# Changes to a nanobody against a GH25 family lysozyme

The target was a GH25 family lysozyme from Lactobacillales.

Target sequence: GASSNKQANTDTILYGMRRIKQAGYTPMYYSYKPFTLQYVYYQQILAEFPDSLWMAAYPNYNVTPYPNYNVFPSMDGVAIYQFTSTYVAGGLDGNIDLTGITDNGYNGSIKDDDGKVTVKPDTETPAIDQGQQANDTPKNDIKAGFKVKVNFSASTWSTGQVIPQWVKGNSYTVKEVSGTKVLLDGIMSWINRKDVE

Starting nanobody, numbered sequentially along the chain: QVQLQESGGGLVQPGGSLRLSCAASGDTSGIFSMGWYRQAPGHQRELVAVKLNEGITKYTESVKGRFTISRDNARKMVYLQMNSLKPEDTAVYYCNAKSLRPGIGFGLIYKYWGQGTQVTVSS

Modelled complex:
């Protein structure tokens, strides 16, 4: 298991990723969302290695030949989604490249005026569009009485105020839904639907 | 290490057909993508077609409707059926495989290439 010291874990991961880069490979951070949010300052990883998250989230352990985006691990910088460990009977990891990073790494990448880095794929694929859509898709079937989890990637309430860290990763009952916003029972704050799952 | 071996290239007249094959051997665990690239003299290597484990197939625009990629995951084989060949399809065709190897907190991306097979389309 990981240390409870998030900064120490993050520093160790960055050191390893730098060594991988020095060896001529494209480094990826491989994990799953709950572990990452609990033990790693993953934004520090993304600041140095944009789009480097390789995140696992499975719908179940049945044979799964295609991604199930209903369980997509919504976070900034997810470039590779490992959608199953049972791609075939008997096991095999199934992965999809959502950005094109496996094609050229950062070679040919473009940095825009805001400092955002976009990697250069060899071709556009539906996977790139699907990953973006999965991160941005409103939760259309969220209704009053449902239980939702606040994503760690959530930054602000619907009103623009910063969401406290203790709220993130916890589950709340939806009290009301209004358009693209949901009211979380207990804390009585409105959050954008895209920031819960 | 993964080794890739292409076969099926050759000389063909315009309008003809060829079927390329590529076999992957060695440590093939973790291969999630197999495909074909080509390189004509004086040009950079370019993608022709790719088949991903998740069932996604992609072709470069100039070959759509003429080329078909297929994959036999059990045998770690990929094939390229090339129909209605044109002189501009003349190139060395390279099989490509991409592999992901997770570690403890890390992942590595590996790319493997075959030796290439010559396809020549001329009358």
């Amino acid at each position: 298991g990981a240390s409870s010291n998030k900064q120490a874990n993050t520093d160790t991961i960055l050191y390893g990723m730098r060594r991988i880069k020095q060896a001529g490979y494209t480094p990826m951070y491989y994990s799953y969302k709950p572990f990452t949010l609990q033990y790693v300052y993953y934004q520090q990883i993304l600041a140095e290695f944009p789009d480097s998250l390789w995140m696992a989230a499975y719908p179940n352990y049945n044979v799964t030949p295609y991604p199930n985006y209903n369980v997509f691990p919504s976070m900034d910088g997810v470039a590779i989604y490992q959608f199953t460990s049972t791609y075939v009977a008997g096991g095999l990891d199934g992965n999809i490249d959502l950005t094109g990073i496996t094609d050229n790494g950062y070679n040919g990448s473009i940095k825009d005026d805001d400092g955002k880095v976009t990697v250069k794929p060899d071709t556009e694929t539906p996977a790139i569009d699907q990953g973006q859509q999965a991160n941005d898709t409103p939760k259309n079937d969220i209704k009053a009485g449902f239980k939702v989890k606040v994503n760690f990637s959530a930054s602000t309430w619907s009103t623009g105020q910063v969401i406290p860290q203790w709220v993130k990763g916890n589950s709340y009952t939806v009290k009301e839904v209004s358009g693209t916003k949901v009211l979380l029972d207990g804390i009585m704050s409105w959050i954008n639907r895209k920031d819960v799952e | 290490q993964v080794q890739l071996q292409e076969s099926g290239g050759g000389l063909v007249q315009p309008g003809g057909s060829l079927r390329l094959s590529c076999a992957a051997s060695g440590d093939t665990s973790g291969i999630f993508s197999m495909g074909w690239y080509r390189q004509a003299p004086g040009h950079q290597r370019e993608l022709v077609a790719v088949k991903l484990n998740e069932g996604i197939t992609k072709y470069t625009e100039s070959v759509k409707g003429r080329f078909t990629i297929s994959r036999d995951n059990a045998r770690k084989m990929v094939y390229l059926q090339m129909n209605s060949l044109k002189p501009e399809d003349t190139a060395v065709y390279y099989c490509n495989a991409k592999s992901l190897r997770p570690g403890i907190g890390f992942g590595l991306i590996y790319k493997y290439w075959g030796q290439g097979t010559q396809v020549t389309v001329s009358s």

Every structure and every shift in binding described here was predicted by computation, and none was measured.

Mutant 1. We began with L to H at position 108, in the binder's CDR3, and predicted binding went downward. Neither version had a reliable placement on the target, so contacts could not explain the drop. The starting design remained the template, the best design so far.

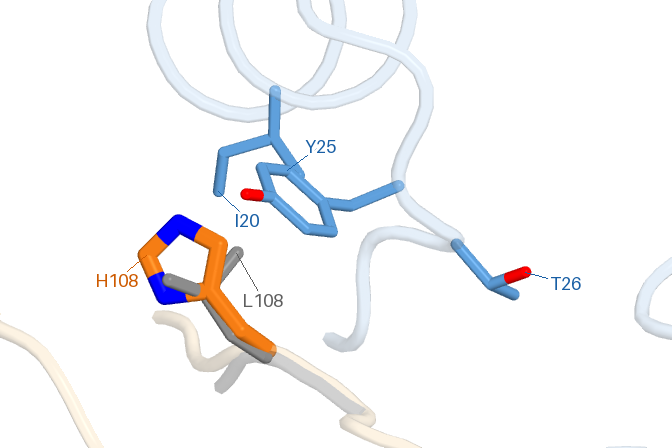
L to H at position 108, with the old side chain gray, the new one orange, and target residues I20, Y25 and T26 blue. These views use one predicted model apiece and draw its polar contacts as dashes; some don't hold up in repeat predictions, and the text doesn't count them.

Mutant 2. After K to Y at position 98, also in CDR3, the binder was predicted to hold the target more loosely than the template did. An aromatic ring replaced a positive charge, but both poses were too uncertain to show why that mattered.

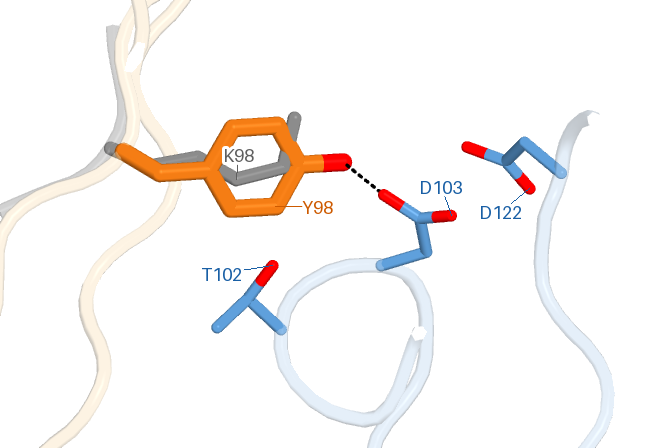
K to Y at position 98, with target residues T102, D103 and D122.

Mutant 3. For this binder, K to F at position 98 hindered predicted binding. Again there was no dependable pose. Both aromatic replacements had fared worse, suggesting that lysine's charge or flexibility was useful here.

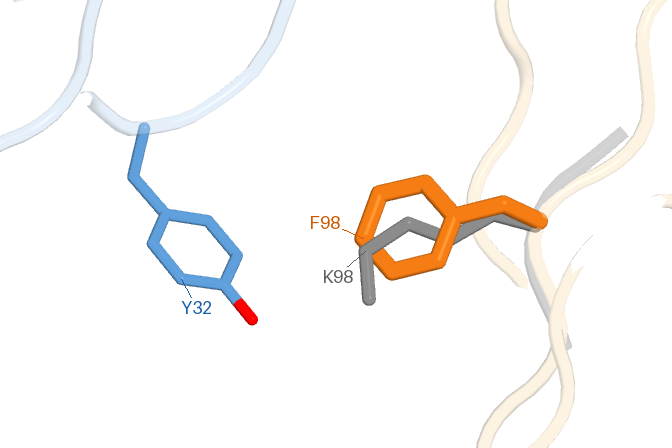
K to F at position 98, with target residue Y32 and the old binder laid onto the new pose.

Mutant 4. Due to L to R at position 100, in CDR3, the modelled interaction was undermined. A hydrophobic side chain became long and charged, but without a trustworthy pose the cause stayed open.

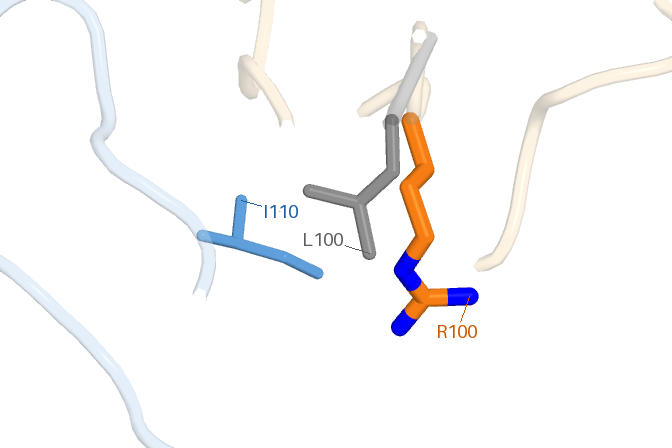
L to R at position 100, with target residue I110 and the old binder laid onto the new pose.

Mutant 5. Our calculations indicated that F to I at position 106, in CDR3, favored complex formation. A well-defined pose emerged, with I106 resting against I13, G16, M17 and I20 on a target helix. The smaller, branched side chain may have fitted this hydrophobic surface better than a flat ring. This mutant became the template.

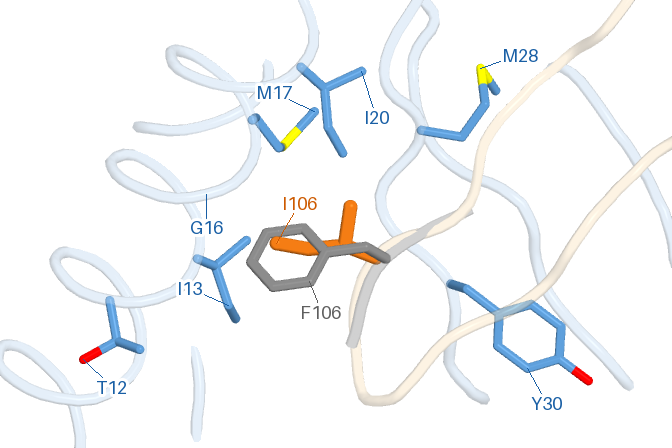
F to I at position 106, with target residues including I13, G16, M17 and I20.

Mutant 6. On the new template, L to H at position 108 sent predicted binding downward. Leucine had lain against target I20 and Y25, whereas histidine left the pose uncertain. Histidine had now lost in two backgrounds, plausibly because it was too polar for this patch.

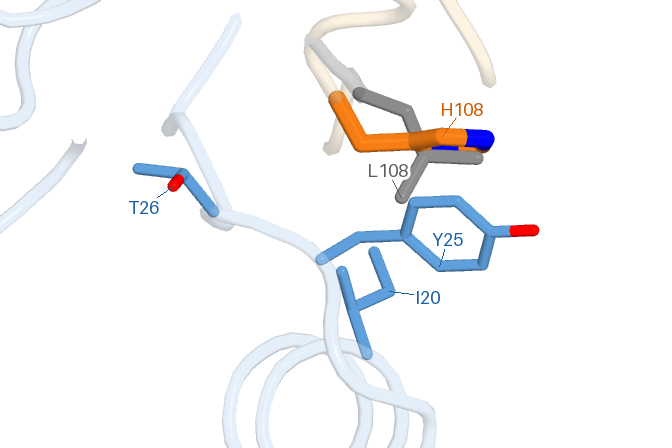
L to H at position 108, with target residues I20, Y25 and T26.

Mutant 7. After I to T at position 109, in CDR3, the binder was expected to grip more tightly than the template. Threonine kept the packing against target T26, M28 and T102, gave up I101, and added a backbone-to-backbone hydrogen bond with T26. Its smaller size perhaps let the main chain settle beside the target strand. Elsewhere, binder Q1 gained a hydrogen bond to target Y25, and binder K111 gained one to target N104 and a salt bridge to D122. Binder N53 stopped packing against target Y87. The change was carried forward.

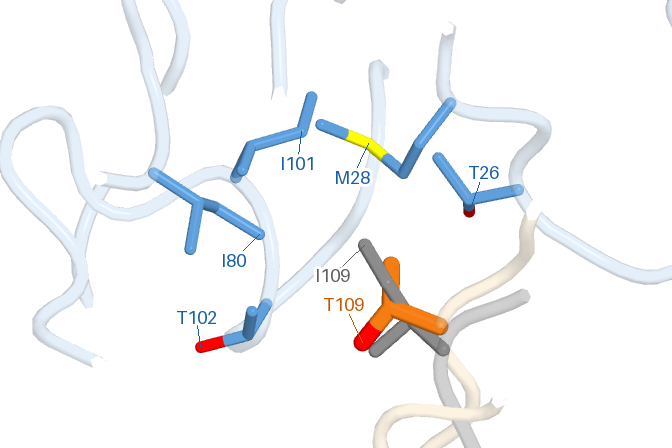
I to T at position 109, with target residues including T26, M28, I101 and T102.

Mutant 8. K to W at position 111, in CDR3, greatly hindered predicted binding. Lysine had touched target D103, hydrogen-bonded to its backbone and to N104, and paired with D122. With tryptophan, the binder could no longer be placed reliably. A bulky, uncharged ring probably suited this acidic, polar patch poorly.

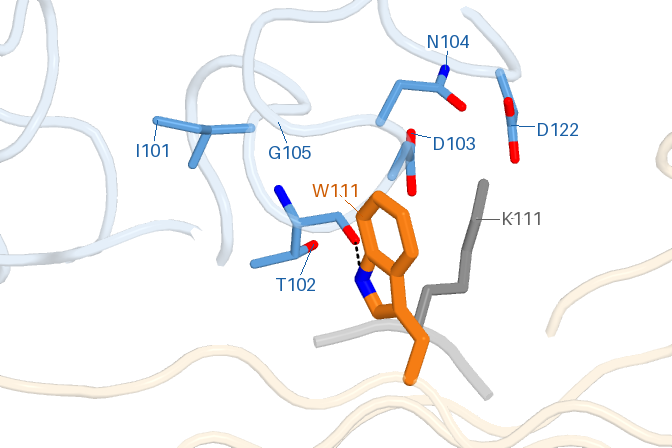
K to W at position 111, with target residues including D103, N104 and D122.

Mutant 9. Due to F to L at position 32, in CDR1, the computed interaction was reinforced. Both side chains touched target T102. Binder I56 gained contact with target P126, while three binder-to-target links disappeared: the Q1–Y25 hydrogen bond, the T109–M28 packing and the K111–D122 salt bridge. These contacts did not readily explain the gain. This mutant became the template.

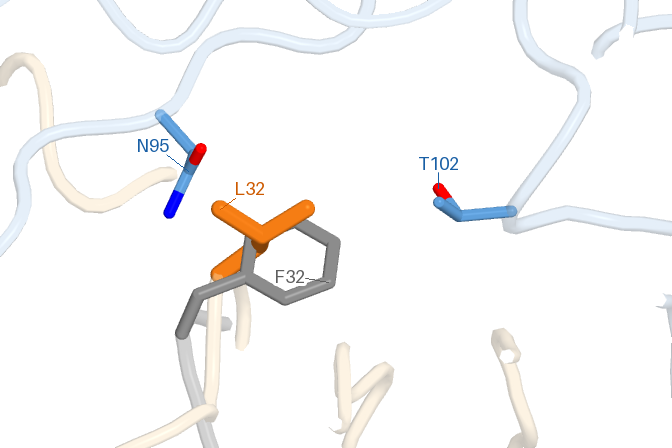
F to L at position 32, with target residues N95 and T102.

Mutant 10. Our calculations indicated that G to A at position 107, in CDR3, strongly disfavored complex formation. Glycine had made a main-chain hydrogen bond with the backbone of target M28, and alanine left no dependable pose. Even a methyl group may have crowded the target strand or restricted the backbone shape needed to pair with it.

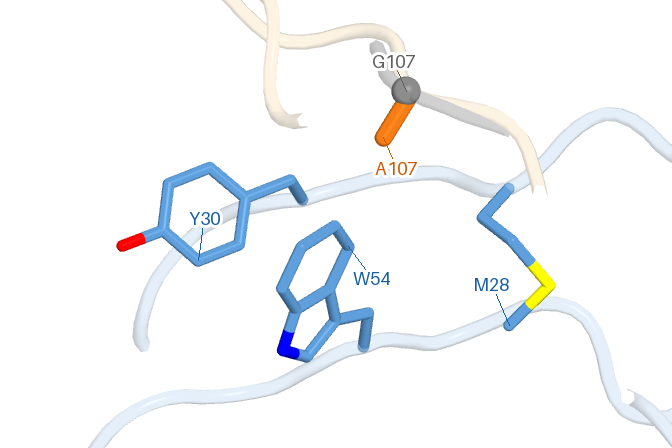
G to A at position 107, with target residues M28, Y30 and W54.

Mutant 11. Two CDR2 changes came together, N to M at position 53 and K to I at position 58, and predicted binding moved upward. Position 53 kept its backbone hydrogen bond to target Y87 and now also nestled against Y87, L92 and G94, a patch suited to a flexible, nonpolar side chain. Position 58 still touched target T123 but lost a hydrogen bond to the E124 backbone. The added packing may have outweighed that loss, although neither change was tested alone. Both entered the template.

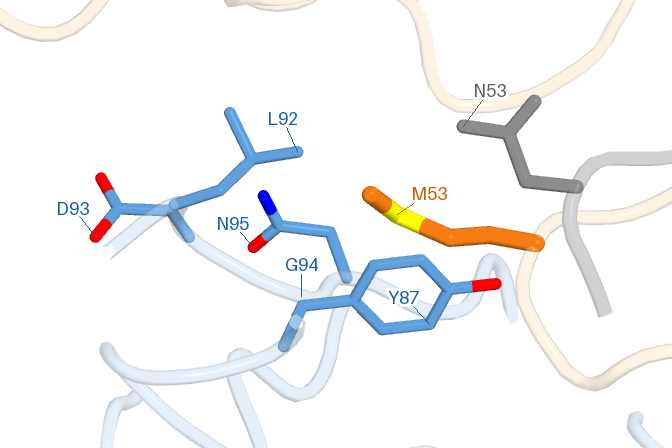
N to M at position 53, with target residues including Y87, L92 and G94.

Mutant 12. After I to L at position 56, in CDR2, and L to M at position 100, in CDR3, the binder was predicted to hold on far more loosely than the template. Position 56 still met target P126, position 100 still met W54, I80 and N95, and binder T109 even regained target M28. The contacts therefore did not explain the loss, and neither change could be blamed alone. Both were dropped.

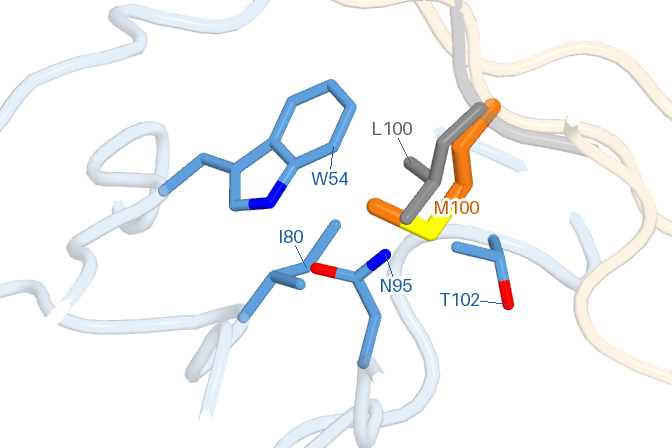
L to M at position 100, with target residues W54, I80, N95 and T102.

Mutant 13. For this binder, G to R at position 107 severely hindered modelled binding. Where glycine had paired with the backbone of target M28, arginine left the whole placement uncertain. Small and large replacements had both fared badly, suggesting that this position had little tolerance for any side chain.

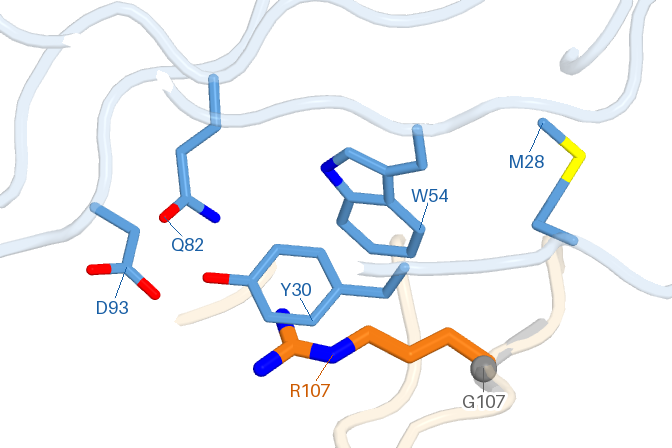
G to R at position 107, with target residues including M28, Y30 and W54.

Mutant 14. Due to T to R at position 109, the predicted interaction was badly undermined. Threonine had bonded to the backbone of target T26 and packed against T26 and T102, while arginine gave no reliable pose. Since isoleucine had also supported a defined pose, the site seemed to prefer compact, beta-branched residues to a long, charged one.

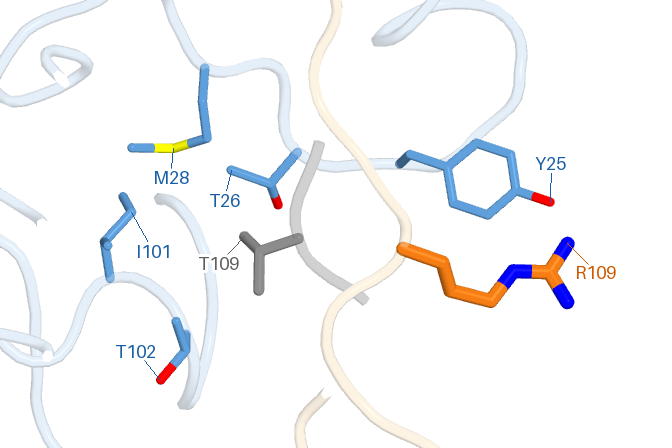
T to R at position 109, with the mutant laid onto the template's pose and target residues including T26, M28 and T102.

Mutant 15. Our calculations indicated that E to I at position 54, in CDR2, was roughly neutral toward complex formation. Isoleucine kept glutamate's contacts with target P67 and I96 and added F83. Binder L32 gained target I96 and D97, while binder L52 lost target T125. The extra packing brought no clear benefit, and the template kept its glutamate.

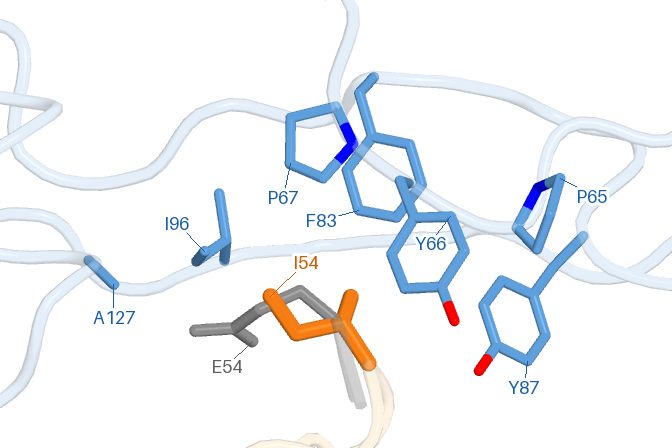
E to I at position 54, with target residues including P67, F83 and I96.

The best design overall was mutant 11, which carried L32, M53, I58, I106 and T109 in place of the starting residues. It was predicted to bind far better than the start, with a confidently modelled interface.

Final sequence: QVQLQESGGGLVQPGGSLRLSCAASGDTSGILSMGWYRQAPGHQRELVAVKLMEGITIYTESVKGRFTISRDNARKMVYLQMNSLKPEDTAVYYCNAKSLRPGIGIGLTYKYWGQGTQVTVSS

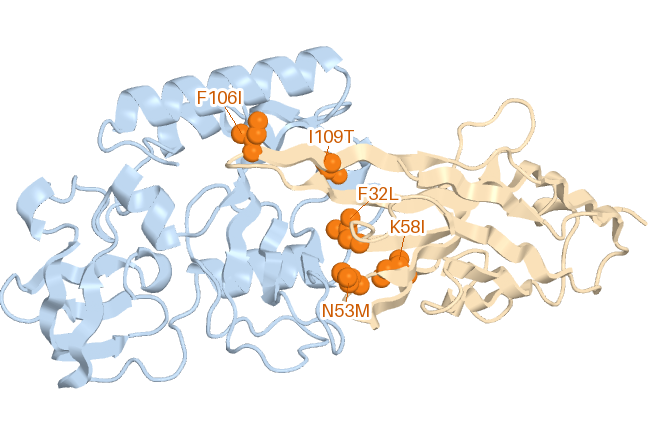
The whole final complex, with the target pale blue, the binder pale orange and the side chains that differ from the start as orange spheres.

What did this target want from a binder? The predictions favored a CDR3 whose backbone ran along a target strand, with binder G105, G107 and T109 hydrogen-bonded to target Y30, M28 and T26, respectively. That arrangement did best with glycine at 107 and compact threonine at 109. Between those residues, the aliphatic I106 and L108 covered the target's hydrophobic surface around I20, while binder L100 met target W54 and I80. Lysines at 98 and 111 suited the acidic region around target D103.

Beyond CDR3, the predictions favored leucine over phenylalanine at 32, and nonpolar methionine and isoleucine as a pair at 53 and 58, while position 54 accepted either glutamate or isoleucine. They argued against replacing glycine at 107, and against histidine at 108, arginine at 100 or 109, aromatic rings at 98 or 111, and leucine at 56 combined with methionine at 100.